# Substitutions in a nanobody against an EthD family reductase

The surface this nanobody covers on its target, an EthD family reductase, combines a helical stretch with a neighbouring strand. The helical part displays aromatic, aliphatic and charged side chains, while the strand offers backbone groups for hydrogen bonding.

Target sequence: MFKVTIFYPVKENDWFDMEYYLQKHVPLSRSVFGKSLKGLAIEEAYNDEKNETYQYLYKVIGHLFFEKVEDFYLNFLPNEELLRKDSENYTNVDPILQICRVIVCDHYE

Starting nanobody: QLQLVESGGGLVQAGGSMRLSCAASRNTKKLQMGWHRQAPGKQRELVAKIVKDLIVYADSVKGRFTISRDNTKNTVYLQMNSLKVEDTAVYYCAARLITRWERYWGQGTQVTVSS

Here is the predicted structure of the unmutated complex.
Amino acid sequence: MFKVTIFYPVKENDWFDMEYYLQKHVPLSRSVFGKSLKGLAIEEAYNDEKNETYQYLYKVIGHLFFEKVEDFYLNFLPNEELLRKDSENYTNVDPILQICRVIVCDHYE
Amino acid sequence: QLQLVESGGGLVQAGGSMRLSCAASRNTKKLQMGWHRQAPGKQRELVAKIVKDLIVYADSVKGRFTISRDNTKNTVYLQMNSLKVEDTAVYYCAARLITRWERYWGQGTQVTVSS
């Protein structure tokens, strides 16, 4: 199993519209990957106001799970321009992607 | 920094052929490379892209255009056959890591197809 992680870095004058992201962009991503998407997780940075030594690096992190890495490439490459254009509606931050092989994943269901 | 330089554009008659080249300042083996075009008054659109063995074409150019690359020359090519007046545009070379949204763009090369 493979996971594609999408990181939105903290940057000066950044903005991120979580409502649009969850209501529009994430459903668009589901339609792009269809049945090949085996899991999805969306994370927002925790801001620990009581601990100033904690600093987060990413505002938002997305996780996309695939059985095979080819399932990501074959669906992403034809639709990348669509996804990139839609990102202008929820953020001014360019994401960073990382593809990983999942070694251990405890089941949550 | 990655620099991209397009060449090979110009004027061609409809039905003709043309080959565009994109020379990169660094090794492109691990990059997504591609061609986009922008016709007057239109938004820039994907024409073709290649990463490793995977190639994607816009529907409007399938069967007429072929993208290829030569990793020893850090060069990507676009062979354009059976050209139509509708193919008239500025053609841009693009490169990126699959892991980054940001693309590096060339300056563009004009392709003009006359009837």
């Amino acid at each position: 199993m493979f996971k594609v992680t999408i990181f939105y870095p903290v940057k000066e004058n950044d903005w991120f519209d979580m409502e649009y992201y969850l209501q529009k962009h994430v459903p668009l991503s589901r339609s792009v990957f269809g049945k090949s998407l085996k899991g999805l997780a969306i994370e927002e940075a925790y801001n620990d106001e009581k601990n100033e030594t904690y600093q987060y690096l990413y505002k938002v992190i997305g996780h996309l799970f695939f059985e095979k890495v080819e399932d990501f490439y074959l669906n992403f490459l034809p639709n990348e321009e669509l996804l990139r254009k839609d990102s202008e509606n929820y953020t001014n931050v360019d994401p960073i992607l990382q593809i990983c092989r999942v070694i251990v994943c405890d089941h949550y269901e | 920094q990655l620099q991209l330089v397009e060449s090979g554009g110009g004027l061609v008659q409809a039905g003709g052929s043309m080959r565009l080249s994109c020379a990169a300042s660094r090794n492109t083996k691990k990059l997504q490379m591609g061609w986009h075009r922008q016709a007057p008054g239109k938004q820039r659109e994907l024409v073709a892209k290649i990463v490793k063995d995977l190639i994607v074409y816009a529907d409007s150019v399938k069967g007429r255009f072929t993208i290829s690359r030569d990793n020893t020359k850090n060069t990507v090519y676009l062979q354009m056959n059976s050209l139509k007046v509708e193919d008239t545009a500025v053609y841009y070379c693009a490169a990126r890591l699959i892991t980054r949204w940001e693309r590096y763009w060339g300056q563009g090369t004009q392709v003009t197809v006359s009837s």

Residues are numbered sequentially along each chain, without an antibody numbering scheme. Every structure and every effect on binding described here comes from a computational prediction of the interface, and none is measured.

At the start, the binder's CDR2 lies against target Y73, L77 and P78, and its CDR3 reaches from target F76 across to I96 and L97 on the strand. Binder Q32, K49 and R96 gather around target E80. Each candidate is built on the working design, the best so far, and compared with it.

## T99W

Q: What happens when binder T99, in CDR3, becomes tryptophan?

A: T99W is expected to reduce affinity and is not kept. Threonine rests against target L97, and their backbones share a hydrogen bond. The candidate has no reliable pose, so it is only an inference that the bulky indole disturbs this pairing.

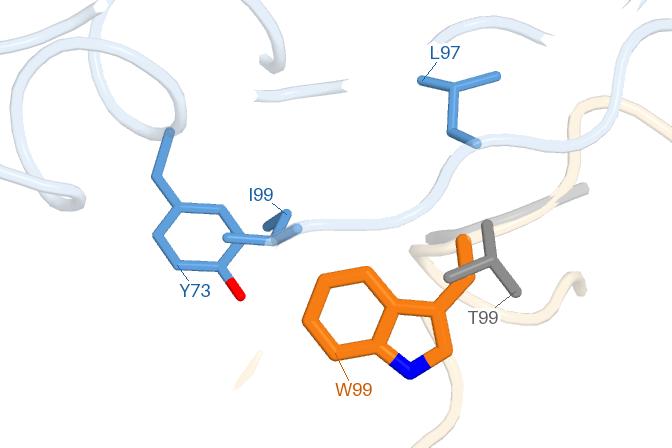
T99W near target Y73, L97 and I99, with the old side chain gray, the new one orange and target residues blue. The close-ups each come from a single predicted structure, whose polar contacts are dashed; only those that persist from model to model count as bonds in the text.

## K49H

Q: How does histidine fare in place of binder K49, in CDR2?

A: The predicted effect of K49H is negative, so lysine stays. It forms salt bridges with target E80 and E81, lies against L77 and hydrogen-bonds to that residue's backbone. Histidine is shorter and mostly neutral, so it probably cannot do the same, although its placement is uncertain.

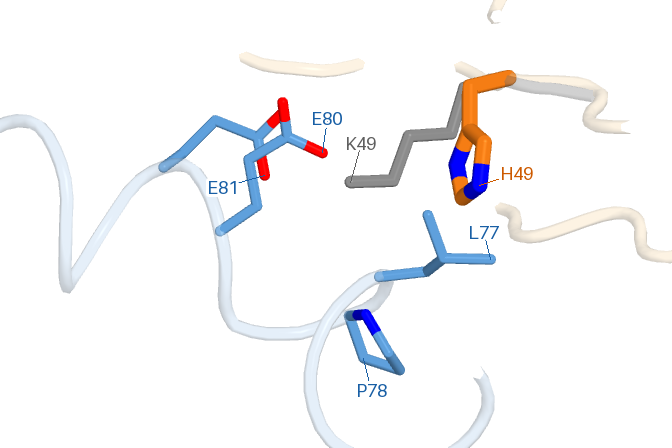
K49H, laid onto the earlier design's pose, with target L77, P78, E80 and E81.

## L54I

Q: What follows from exchanging binder L54, in CDR2, for its isomer isoleucine?

A: L54I leaves predicted affinity about the same and is not adopted. Both side chains touch target Y73 and L77, which suggests that this hydrophobic patch accepts either branching pattern.

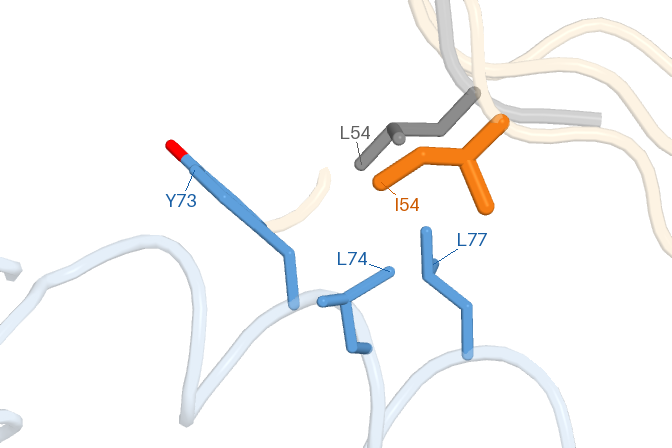
L54I beside target Y73, L74 and L77.

## I98W + R100T

Q: What do tryptophan at 98 and threonine at 100 do to the binder's CDR3?

A: I98W + R100T is expected to reduce affinity, and both are dropped. In the working design, I98 sits against target Y73 and F76, and R100 against target I96. The candidate cannot be placed with confidence. Crowding among the aromatic rings or a lost strand contact could be responsible.

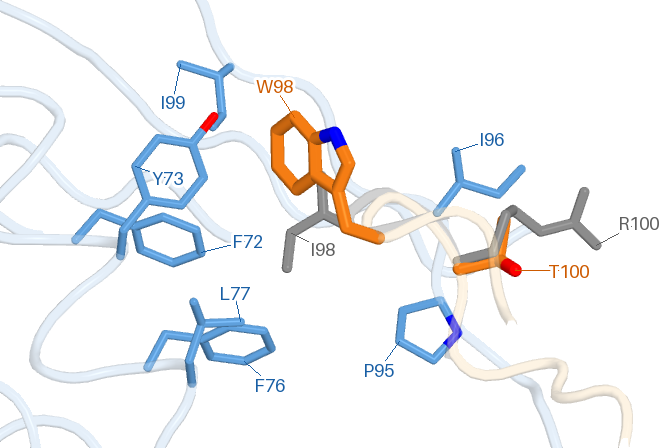
I98W + R100T with target F72, Y73, F76, L77, P95, I96 and I99.

## L54I + R103V

Q: What if isoleucine at binder position 54 comes with valine at 103, in CDR3?

A: For L54I + R103V the predicted effect is neutral, and the working design stands. I54 touches target E70 and Y73, where leucine touches Y73 and L77. Valine makes no lasting contact, giving up arginine's salt bridge to target E81 but also removing a positive charge near target R84. These changes may offset each other. Binder K49 loses its bridge to E81 as well.

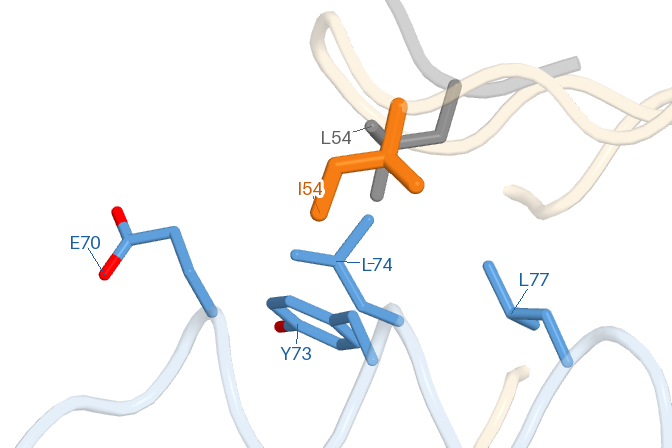
L54I with target E70, Y73, L74 and L77.

## R96K + R103P

Q: How does the binder respond when CDR3 arginines 96 and 103 become lysine and proline?

A: R96K + R103P is expected to enhance affinity greatly, and this candidate becomes the working design. K96 preserves the salt bridge to target E80, and binder I98 gains contact with target L77. P103 has no persistent target contact, so both the E81 bridge and the like charge near target R84 disappear. Proline may also stiffen the loop in a useful shape, but neither substitution can be credited alone.

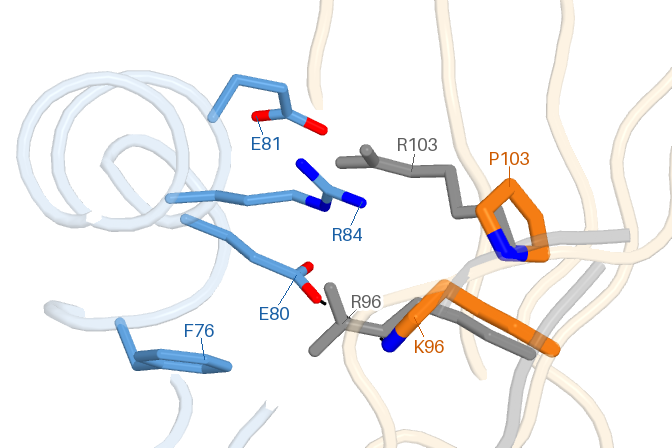
R96K + R103P with target F76, E80, E81 and R84.

## Q32I + K49L

Q: What comes of putting aliphatic side chains at binder Q32, in CDR1, and K49?

A: Q32I + K49L has a strongly negative predicted effect and is discarded. Neither replacement can supply glutamine's hydrogen bond to target E80 or lysine's salt bridges to E80 and E81. No dependable pose emerges. Taking polar partners from these acids is a plausible cause, though the share of each substitution is unknown.

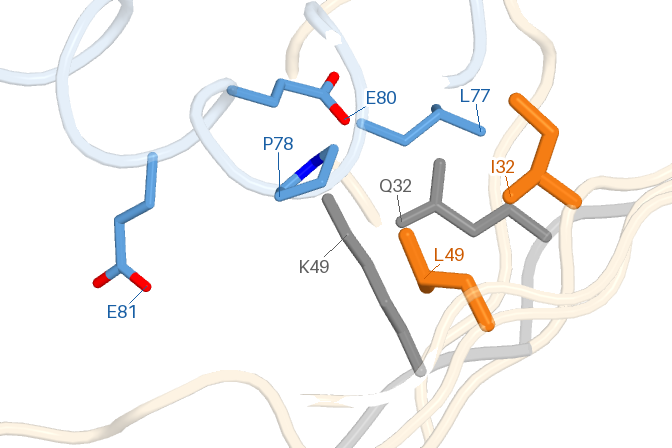
Q32I + K49L with target L77, P78, E80 and E81.

## V56F

Q: What does phenylalanine do at binder position 56, in CDR2?

A: V56F is expected to reduce affinity sharply, so valine remains. Valine fits against target L77 and P78. The candidate's binding geometry is uncertain, but the result suggests too little room there for an aromatic ring.

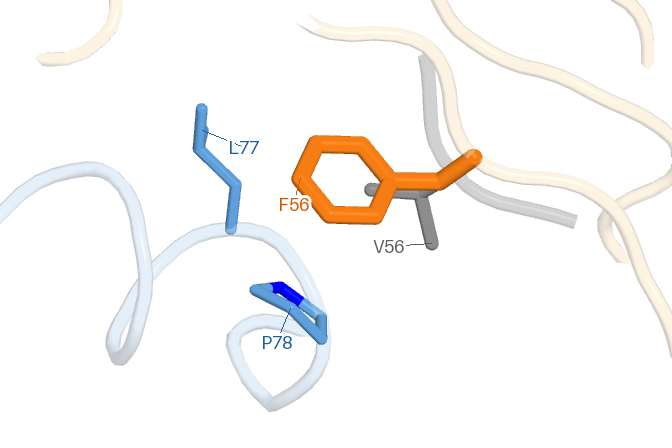
V56F beside target L77 and P78.

## K49R + R100N

Q: What results from arginine at binder position 49 together with asparagine at 100?

A: The predicted effect of K49R + R100N is strongly negative, and neither is retained. Arginine keeps the charge, but its broad tip may not reproduce lysine's fit among target L77, E80 and E81. Asparagine may also lose R100's contact with target I96. With paired changes and no trustworthy pose, both explanations stay open.

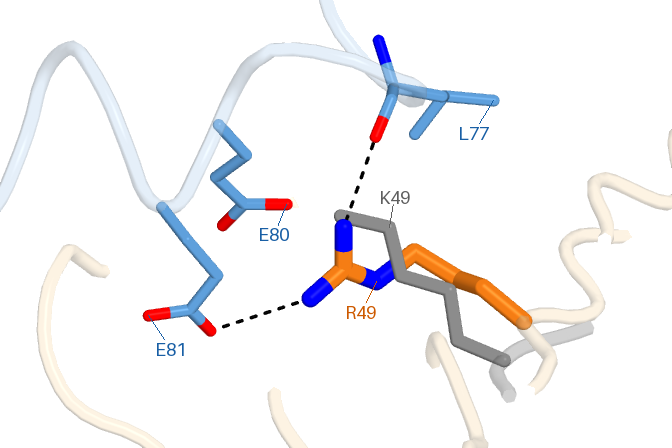
K49R with target L77, E80 and E81.

## V51F

Q: What does phenylalanine do at binder position 51, also in CDR2?

A: V51F is expected to enhance affinity and joins the working design. Valine touches only target L77, whereas the ring reaches Y73 too. Wider coverage of this hydrophobic patch seems to outweigh binder L54's lost contact with L77. The same exchange fares very differently at 56, so the surroundings matter as much as the side chain.

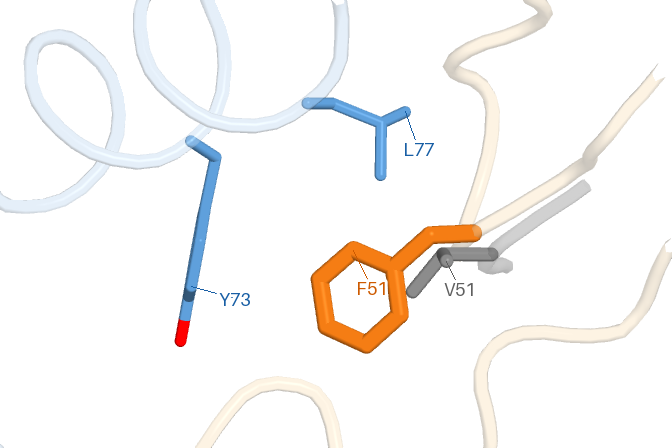
V51F beside target Y73 and L77.

## W101Y

Q: How does tyrosine compare with binder W101, in CDR3?

A: W101Y leaves expected affinity essentially unchanged, and tryptophan stays. The indole lies against target E80, L83, R84, D94 and P95. Tyrosine keeps the contacts with R84 and D94, along with the backbone hydrogen bond to R84. The rest of tryptophan's footprint apparently adds little in this setting.

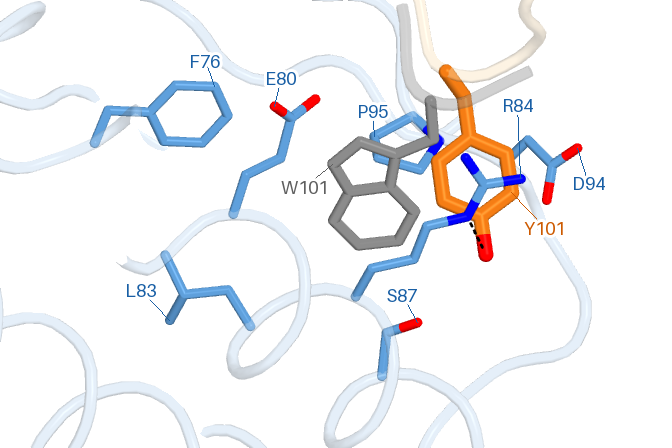
W101Y with target F76, E80, L83, R84, S87, D94 and P95.

## Q32H

Q: What happens when binder Q32 alone changes, to histidine?

A: Q32H is expected to reduce affinity greatly and is set aside. Like glutamine, histidine touches target L77 and hydrogen-bonds to E80, and binder L54 even regains contact with L77. The contacts do not explain this result.

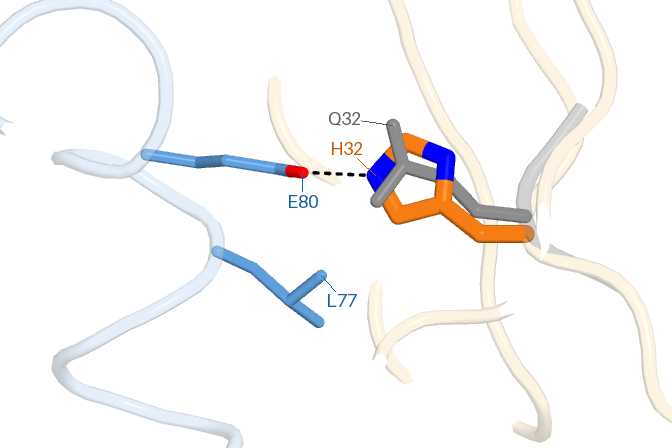
Q32H beside target L77 and E80.

## Q32K

Q: What is the effect of a positively charged lysine at binder position 32?

A: Q32K has a negative predicted effect and is not carried forward. Lysine keeps the contact with target L77 and turns the hydrogen bond to E80 into a salt bridge, while binder W101 loses touch with target L83. Since binder K49 and K96 already pair with E80, further positive charge may crowd the site.

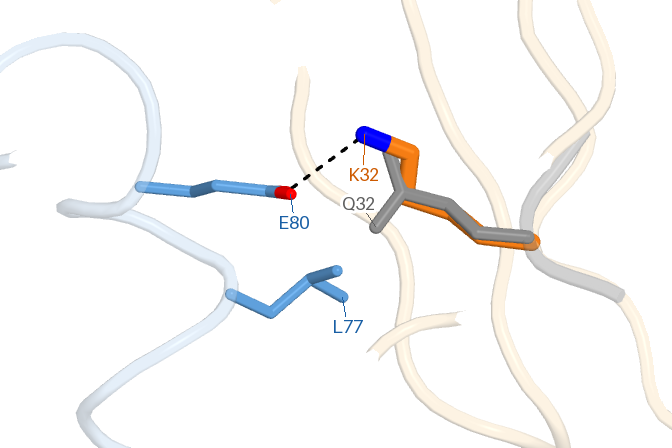
Q32K beside target L77 and E80.

## Q32V

Q: How does a small, nonpolar valine fare at the same position?

A: The predicted effect of Q32V is positive, and the working design takes it up. Valine maintains contact with target L77 and gives up the hydrogen bond to E80. Set beside histidine and lysine, this suggests that a compact fit matters more here than a polar link. The earlier isoleucine says little, because it comes paired with K49L.

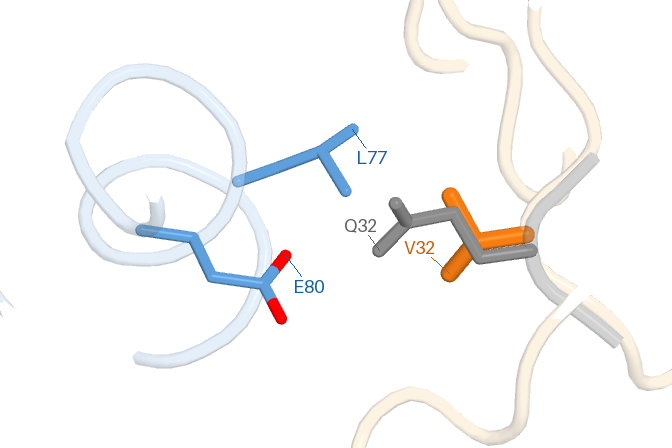
Q32V beside target L77 and E80.

## I98Y

Q: What follows when binder I98, in CDR3, becomes tyrosine?

A: I98Y is expected to reduce affinity steeply, so isoleucine is retained. Tyrosine still meets target Y73 but trades F76 for I99. Elsewhere, binder K52 loses contact with target Y73, binder L54 with target L74, and binder T99 with target I99. The larger ring probably shifts its neighbours out of place, consistent with the earlier candidate containing I98W.

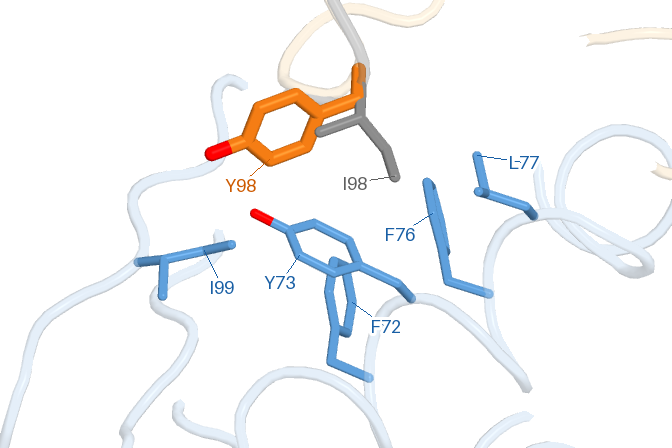
I98Y with target F72, Y73, F76, L77 and I99.

## K30D + E102P

Q: What do aspartate at 30, in CDR1, and proline at 102, in CDR3, do to the binder?

A: K30D + E102P is expected to enhance affinity, and both are kept. Position 30 has no lasting target contact before or after. E102 forms a salt bridge with target R84 but sits near the like charge of target D94, which proline only grazes. Binder W101 also loses its backbone hydrogen bond to R84. Relief of repulsion or a stiffer loop may outweigh these losses, though K30D could contribute too.

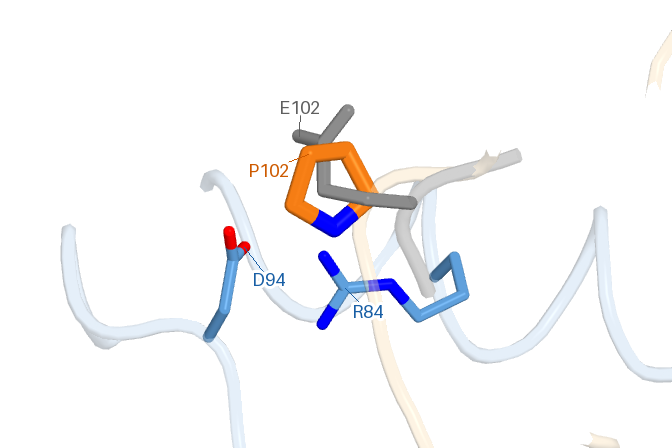
E102P beside target R84 and D94.

## The final design and what the target favors

The best design overall carries K30D + Q32V + V51F + R96K + E102P + R103P. Together these substitutions are expected to enhance affinity greatly over the start, and the interface is modelled with confidence.

Final sequence: QLQLVESGGGLVQAGGSMRLSCAASRNTKDLVMGWHRQAPGKQRELVAKIFKDLIVYADSVKGRFTISRDNTKNTVYLQMNSLKVEDTAVYYCAAKLITRWPPYWGQGTQVTVSS

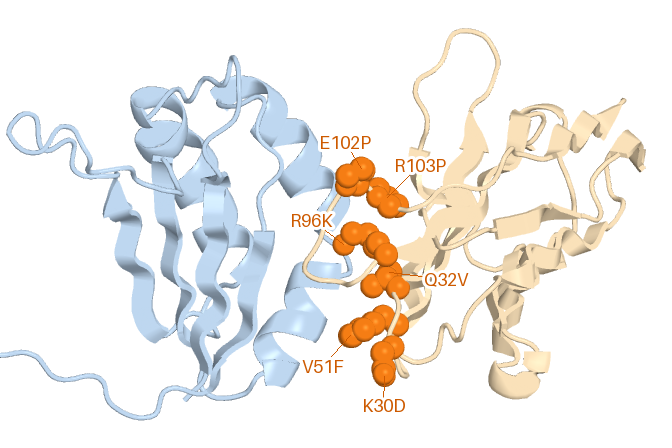
The whole final complex, with the target pale blue, the binder pale orange and side chains that differ from the start as orange spheres.

The predictions favor hydrophobic cover over target Y73, F76, L77 and P78, sized to each binder position: valine at 32 and 56, phenylalanine at 51, leucine or isoleucine at 54, and isoleucine at 98. Binder lysines 49 and 96 pair with target E80, and K49 also reaches E81. From the framework, binder Q43 and L46 meet target K85 and E81, respectively.

Along the strand, the favored arrangement has binder T99 paired backbone to backbone with target L97, and binder R100 against target I96. Tryptophan or tyrosine at 101 covers target R84 and D94. Prolines at 102 and 103, each tested alongside another substitution, appear preferable to charged residues that meet both attraction and repulsion.

The predictions argue against large aromatic rings at binder positions 56, 98 and 99, against histidine or lysine at 32, and against replacing K49, since every candidate that does so is expected to lose affinity.